The target was HPr, a small phosphocarrier protein from bacteria. The site, approached here by an antibody Fv, spanned helical residues and the loops next to them.

Target sequence: MKLEKSITIINKLGLHARAASKLVGTASRFESKIILNRSGQEADAKSIMSVLMLAASQGTELQITIKGADAEEAWDHVATLINNRFDEDE

Starting Fv: VH: QVQLVQSGAEVKKPGASVKVSCKASGYTFTDHPMNWVRQAPGQGLEWMGDIYPEDGDTQYDKKFQGRVTMTRDTSISTAYMELSRLRSDDTAVYYCARNATVRSPLGTFDVWGQGTTVTVSS VL: DIQMTQSPSFLSASVGDRVTITCRASQGISYFLAWYQQKPEKAPKRLIYAARSRPSGVPSRFSGSGSGTEFTLTISSLQPEDFATYYCQQYASLPTTFGQGTKLEIK

Structure prediction before any mutation:
């Protein structure tokens, strides 16, 4: 199964170290390949360095490609985390 | 393909130790945590612990804490489980099992070794 | 620790039957549930992960469903090679734990 989704970073600090660590931890629970894309720059969602290099700030739109049998479950968790502002107050 | 091959059957007396090996092939050994699961005769599956081969970090179920040691040799892609102070209720088949997820401490086991029977009797 | 309780513990069925095995978790585990098949004197084989994801090479007659605390494995048309013991595993938190097993035998 392959999913292609779009989602916006909405937490104030964006994909800083704590948020990136949470994203990597969530993505790593799934067997699907999860690739983030910011304006042509790709990142493996399971690599902390790859995610940090995106430098995605608040308001950044990401394209997310998820490929594998658990792609829907992976999307559910990743989207929930992002839409909950990585459990940050703002 | 991906394969886990374990050392042969062992017969031990109470109080002894046993060390079971698990040789991996067909994948990058250091990418996947290796788990140890045992099964007593006629019983279910019991997780004992895991090791992340990249750094050698281990996690043990509290039931085995203090008696189990999990190690690896990355040069020969081999994981080891040693259980000390053996008792008759340690008689079981011992499996190594690869965590299907890369670099995650929690996952499912997509590849299993053939099992190693350890018999503890006086 | 999270306890996993399977039902039934023993099931007798005929080739061609639809069978359902249930697994309940003592607390919420989201989708982090796997199913394994084990034949006598063999290692377990993974059938389902993430509650409903079927690995390549597993026959389509095996399906999983559920989330949270209650999960099912369904075999839509039982084949002779499906007579085995089935285990669920939660992998939401450490220690990872297994259900006690369901032995499926020919009627």
């Amino acid at each position: 199964m392959k999913l292609e989704k779009s989602i916006t970073i909405i937490n104030k600090l964006g994909l800083h170290a704590r948020a990136a660590s949470k994203l990597v931890g969530t993505a790593s629970r799934f067997e699907s390949k999860i690739i983030l894309n910011r304006s042509g720059q790709e990142a493996d969602a399971k690599s902390i360095m790859s995610v940090l290099m995106l430098a995605a700030s608040q308001g950044t739109e990401l394209q997310i490609t998820i490929k594998g049998a658990d792609a829907e479950e992976a999307w559910d968790h990743v989207a929930t985390l992002i839409n909950n502002r990585f459990d940050e107050d703002e | 393909q991906v394969q886990l091959v374990q050392s042969g059957a062992e017969v031990k007396k109470p109080g002894a130790s046993v060390k079971v090996s698990c040789k991996a092939s067909g994948y990058t050994f250091t990418d996947h945590p290796m788990n140890w699961v045992r099964q007593a005769p006629g019983q279910g599956l019991e997780w004992m612990g895991d090791i992340y081969p990249e750094d050698g970090d281990t996690q043990y179920d509290k039931k085995f804490q203090g008696r189990v040691t999990m190690t690896r040799d990355t040069s020969i892609s081999t994981a080891y489980m040693e259980l000390s102070r053996l008792r008759s209720d340690d008689t079981a088949v011992y499996y190594c099992a690869r965590n299907a997820t890369v670099r995650s401490p929690l996952g499912t086991f997509d590849v299993w070794g053939q099992g190693t029977t350890v018999t503890v009797s006086s | 620790d999270i306890q996993m309780t399977q039902s039934p513990s023993f099931l007798s069925a005929s080739v061609g039957d639809r069978v359902t095995i249930t697994c309940r978790a003592s607390q919420g585990i989201s989708y982090f549930l796997a199913w394994y098949q084990q034949k006598p004197e063999k290692a377990p084989k993974r059938l389902i992960y993430a509650a409903r994801s079927r690995p390549s090479g597993v026959p389509s007659r095996f399906s999983g469903s559920g989330s949270g605390t209650e999960f099912t494995l369904t075999i839509s048309s039982l084949q002779p090679e499906d007579f085995a013991t089935y285990y669920c595993q939660q992998y939401a938190s450490l220690p990872t734990t297994f259900g006690q097993g369901t032995k499926l035998e020919i009627k």

The site comprised S28, R29, E73, D76 and H77 in helices, and F30, E31, K46, A69 and D70 in loops. Antibody residues are prefixed VH or VL and numbered sequentially along each chain; unprefixed residues belong to HPr. All structures, and all gains or losses in binding, were computed rather than measured. Each mutant was derived from the best design so far, termed the parent sequence, which was replaced only when surpassed.

The first mutant combined VH R103->Q, VL F32->L and VL Y49->W. The CDR-H3 arginine had hydrogen-bonded to the K46 backbone, the CDR-L1 phenylalanine had rested against R29, F30 and H77, and the framework tyrosine against E31 and D70. Predicted binding deteriorated sharply versus the parent sequence. No reliable pose emerged, and the edits' effects could not be separated.

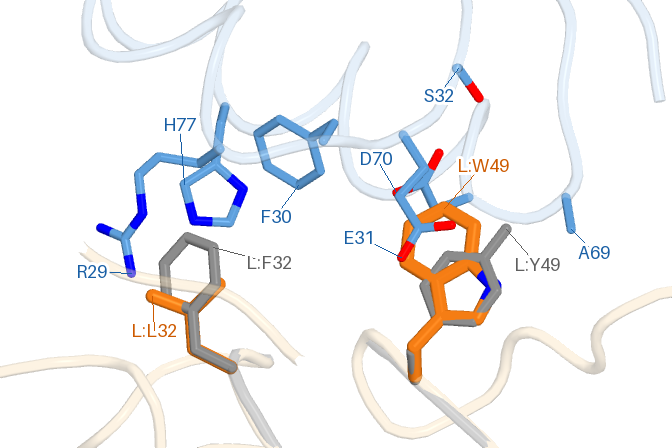
VL Y49->W and VL F32->L overlaid on the earlier pose near R29, F30, E31, D70 and H77, with old side chains gray, new ones orange and target residues blue. These views use one predicted model apiece and draw its polar contacts as dashes; the text follows the consensus of the predictions, so the two can differ.

VL A92->E altered a CDR-L3 alanine that only grazed R29. The change was computed to be neutral for binding. Despite its complementary charge, the glutamate engaged R29 no more closely.

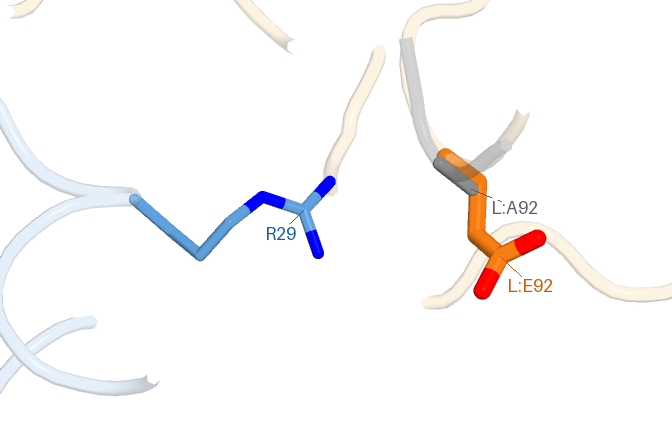
VL A92->E beside R29.

VL Y49->R replaced the tyrosine lying against E31 and D70. This mutant underperformed the parent sequence in the prediction. Arginine formed salt bridges with D70 and E73 but left E31, while VL Y31, VL F32 and VL R52 lost contact with E73, F30 and E72, respectively. These losses may have outweighed the new charge pairing.

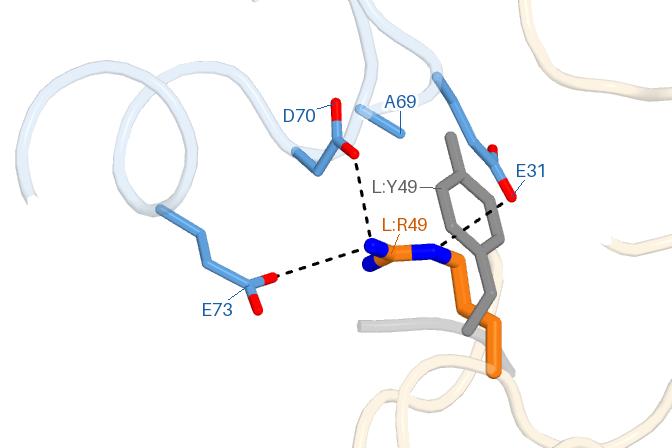
VL Y49->R with E31, D70 and E73.

VH S104->F enlarged a CDR-H3 serine at the fringe of S28 and R29. Modelled binding held steady. The ring settled against both, but VH R103 lost its hydrogen bond to K46 and VH L106 its contact with R29, possibly offsetting the gain.

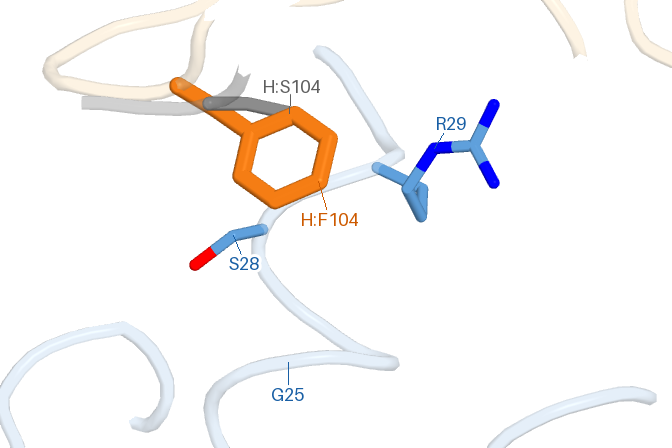
VH S104->F with G25, S28 and R29.

VH S104->N placed an amide at the same lightly engaged position. The change was predicted to be neutral. Asparagine leaned on S28 without altering other contacts, suggesting a tolerant position.

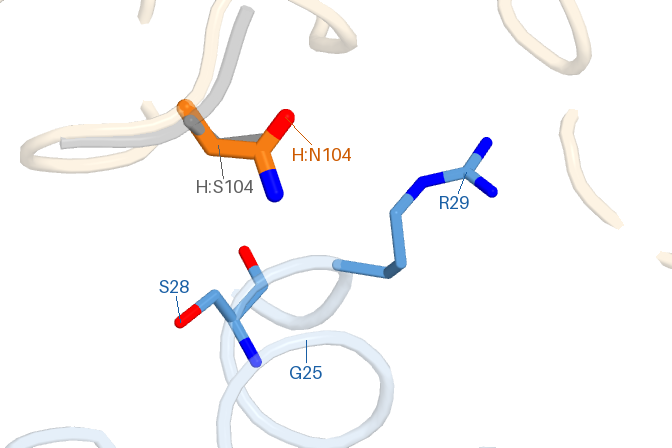
VH S104->N with G25, S28 and R29.

VL F32->L, now alone, removed the ring contacting R29, F30 and H77. The mutant fell far below the parent sequence in predicted binding and could not be placed confidently on HPr. Leucine apparently could not replace the flat aromatic face, and this edit could have sufficed to explain the first mutant's result.

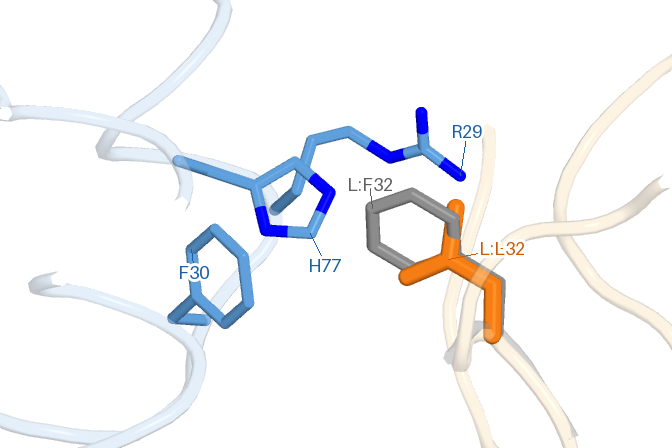
VL F32->L overlaid on the earlier pose near R29, F30 and H77.

The next mutant joined VH P33->Y, at a CDR-H1 position without stable target contact, to VH S104->F and VL A92->E, where both original residues skimmed R29. Predicted binding improved, and all three edits were carried forward. The phenylalanine lay against S28 and R29, and the glutamate made a salt bridge and a backbone hydrogen bond with R29, although VH R103 released K46. The tyrosine found no lasting contact. Since it was never tested alone and the other edits had been neutral singly, the gain could not be assigned to any one.

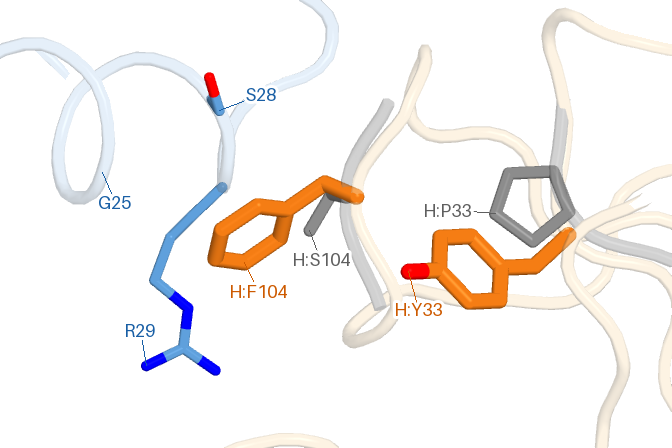
VH S104->F and VH P33->Y, shown with S28 and R29.

VL Y49->T shortened the framework residue then covering E31, A69 and D70. The change helped predicted binding and was retained. Threonine touched only A69, while VL A50 reached E73 and VL P55 reached A69. Hydrogen bonds to E31, H77 and the A69 backbone were lost elsewhere, so the benefit plausibly came from closer seating of CDR-L2, which tyrosine and the long arginine may both have hindered.

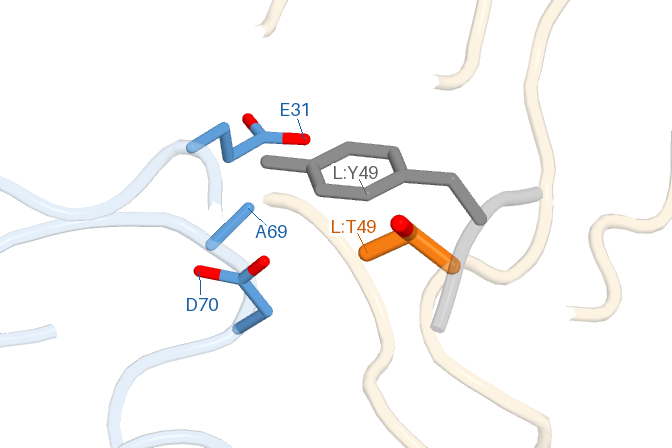
VL Y49->T with E31, A69 and D70.

VH F104->N, VL T49->Y and VL E92->G together replaced the ring on S28 and R29, the threonine on A69 and the glutamate whose backbone bonded to R29. The set underperformed the parent sequence in the calculation. Asparagine hydrogen-bonded to S28, glycine scarcely reached R29, and the recently gained VL A50 and VL P55 contacts vanished. This was consistent with tyrosine crowding CDR-L2, though the other edits may have contributed.

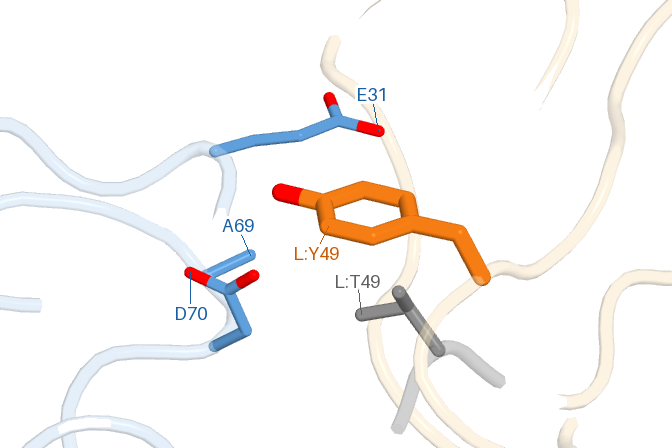
VL T49->Y with E31, A69 and D70.

VL A50->H enlarged the CDR-L2 alanine resting on E73. Computed binding deteriorated versus the parent sequence. Histidine contacted F30 and E73, but VL F32 lost F30 and VL Y31 lost H77, suggesting that the added bulk displaced the CDR-L1 aromatics.

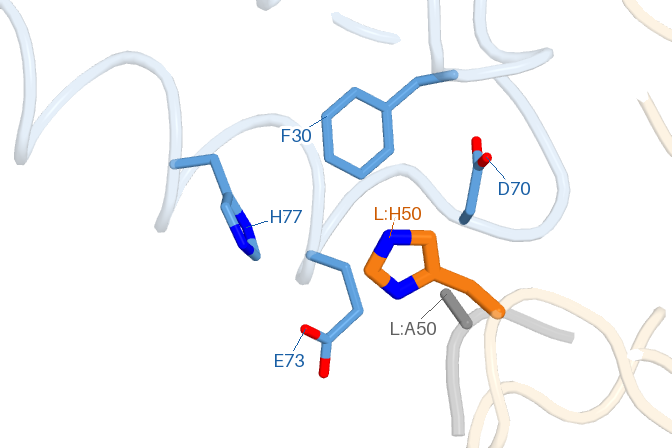
VL A50->H with F30, E73 and H77.

VH T101->V exchanged a hydroxyl for a methyl at a CDR-H3 position loosely bordering S28 through E31. The change was neutral for modelled binding. Valine nestled against R29, F30 and E31, while VH F104 left S28 and VL F32 left F30, an apparently even trade.

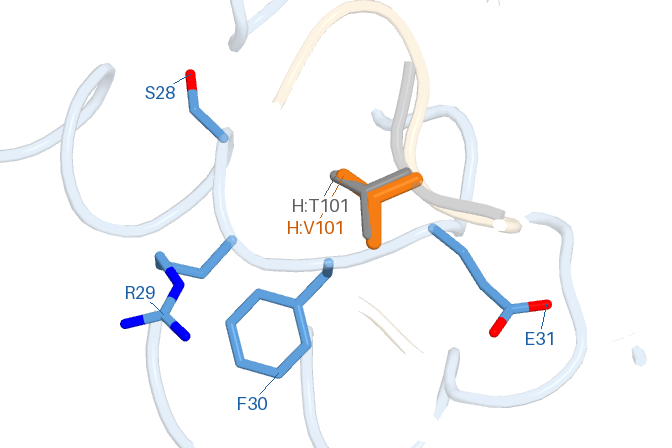
VH T101->V with S28, R29, F30 and E31.

VL F32->Q substituted a polar amide for the ring on R29 and F30. The mutant was predicted to underperform the parent sequence by a wide margin. Glutamine hardly reached R29, which also lost its contact with VH L106 and its hydrogen bond with the VL Y91 backbone. The ring therefore seemed to organize the interface around this arginine.

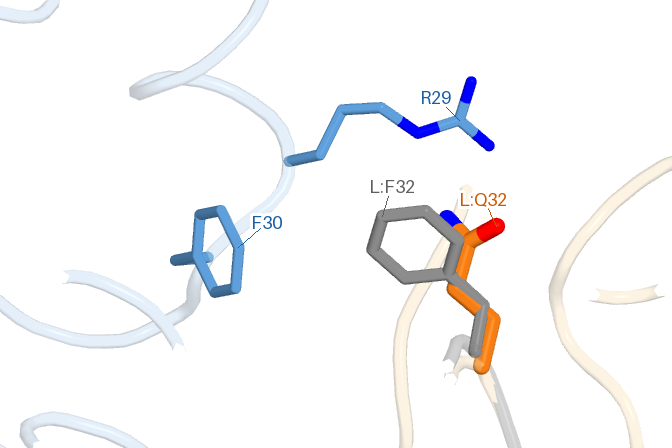
VL F32->Q with R29 and F30.

VL F32->W, VL T49->K and VL S53->Y changed the same ring, the threonine on A69 and a CDR-L2 serine lightly touching A69, D70 and E73. Predicted binding deteriorated severely. No dependable pose was obtained; every replacement was larger, so crowding was possible, but no contacts were available to support this.

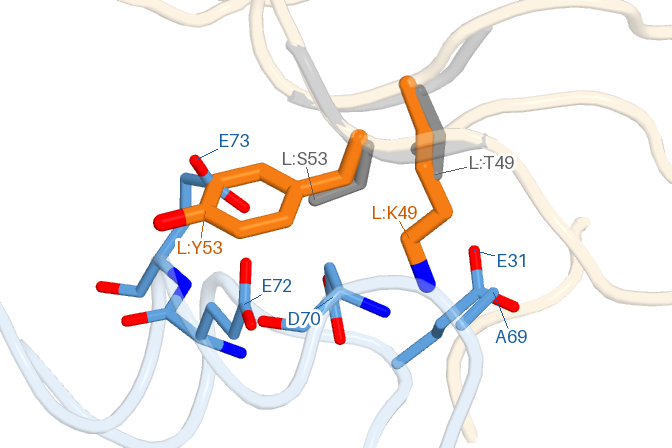
VL T49->K and VL S53->Y overlaid on the earlier pose near E31, A69, D70 and E73.

VH R103->L, VL F32->Y and VL E92->W altered an arginine in marginal contact with D44, the ring on R29 and F30, and the glutamate bonded through its backbone to R29. The changes greatly hurt computed binding. The pose was again uncertain, and the effect of the added tyrosine hydroxyl could not be isolated.

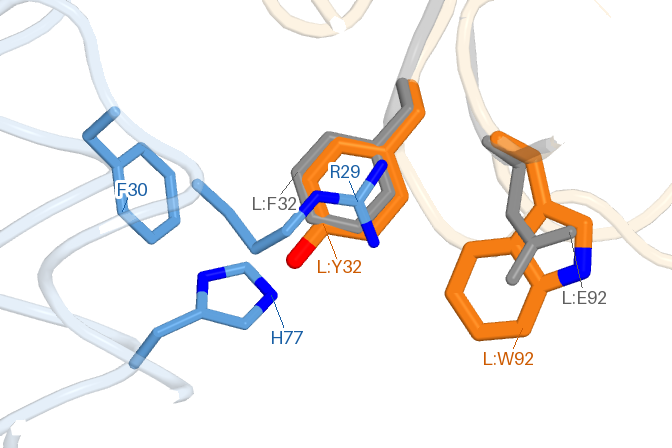
VL F32->Y and VL E92->W overlaid on the earlier pose near R29, F30 and H77.

VH V102->P replaced a CDR-H3 valine with no persistent target contact. The mutant outperformed the parent sequence in the prediction and took its place. Proline lay against E31, although VL F32 lost F30 and VL E92 lost its backbone bond to R29. By restricting the backbone, proline may have held the loop in a shape suited to E31.

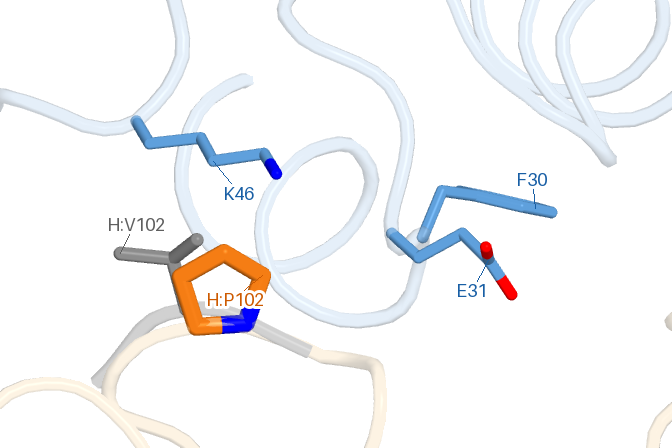
VH V102->P with F30, E31 and K46.

VH P102->S, VL R52->Q and VL S53->D replaced the proline on E31, a CDR-L2 arginine salt-bridged to E73 and the serine then against D70. Modelled binding deteriorated steeply. The new serine had no stable contact, glutamine offered E73 only a hydrogen bond, and aspartate, though bonded to the E73 backbone, brought negative charge close to E72 and E73. Repulsion, the lost salt bridge and a looser CDR-H3 could each have contributed.

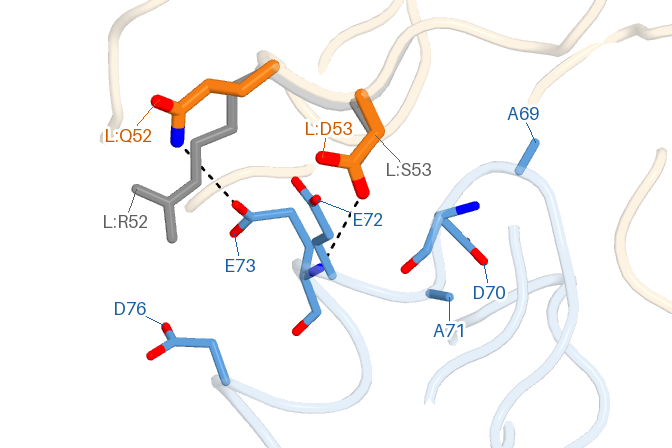
VL S53->D and VL R52->Q with D70, E72 and E73.

VH P102->W put an indole in place of the proline contacting E31. The change hurt predicted binding substantially. Tryptophan left E31 and merely brushed D44 and K46, suggesting that proline's shape mattered more than hydrophobic bulk.

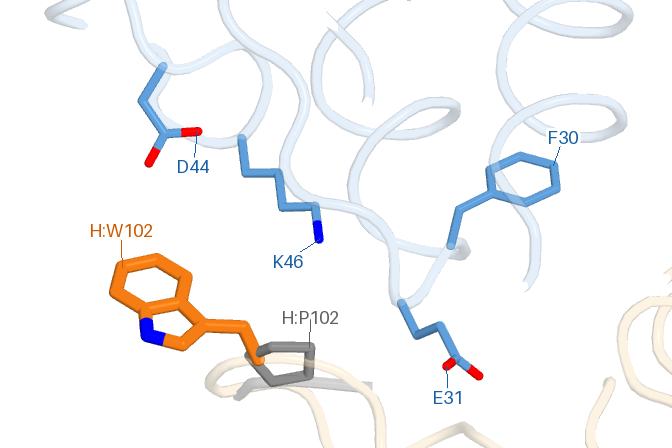
VH P102->W with E31, D44 and K46.

The best design overall carried VH P33->Y, VH V102->P, VH S104->F, VL Y49->T and VL A92->E. It was predicted to bind far better than the starting Fv, with a confidently modelled interface.

Final Fv: VH: QVQLVQSGAEVKKPGASVKVSCKASGYTFTDHYMNWVRQAPGQGLEWMGDIYPEDGDTQYDKKFQGRVTMTRDTSISTAYMELSRLRSDDTAVYYCARNATPRFPLGTFDVWGQGTTVTVSS VL: DIQMTQSPSFLSASVGDRVTITCRASQGISYFLAWYQQKPEKAPKRLITAARSRPSGVPSRFSGSGSGTEFTLTISSLQPEDFATYYCQQYESLPTTFGQGTKLEIK

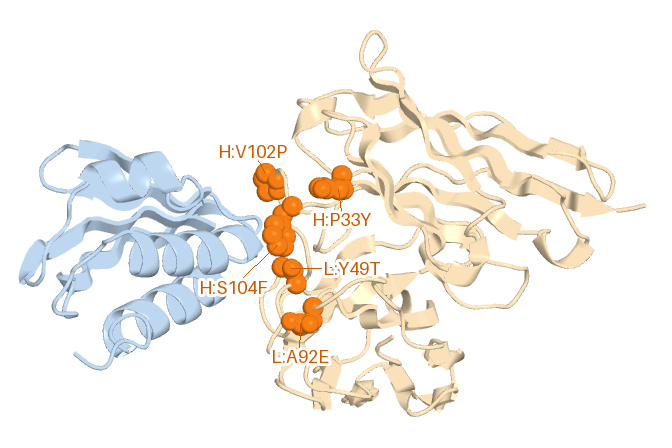
The final complex, with HPr pale blue, the Fv pale orange and side chains that differ from the start as orange spheres.

Taken together, the predictions favored a binder that enclosed R29 with VL F32, VH F104 and VH L106 and hydrogen-bonded to it through the VL Y91 backbone. VL F32 was the clearest requirement: leucine and glutamine were strongly disfavored, as were the combinations containing tryptophan or tyrosine. VH position 104 was more permissive, and its phenylalanine improved the design only together with VH Y33 and VL E92. At E31, the preferred arrangement was compact packing by VH A100 and VH P102 plus a salt bridge from VL R46, with the like charge of VH D110 remaining nearby and untested.

Along A69, D70 and E73, the predictions favored small side chains, namely VL T49, VL A50 and, less certainly, VL S53, with VL R52 pairing with E73 and VL Y31 lying against E73 and H77. They argued against bulk at VL positions 49 and 50 or VH position 102 and, on the evidence of a combined mutant, against making CDR-L2 more acidic. New contacts, even salt bridges, often brought no predicted benefit when they came at the expense of existing packing.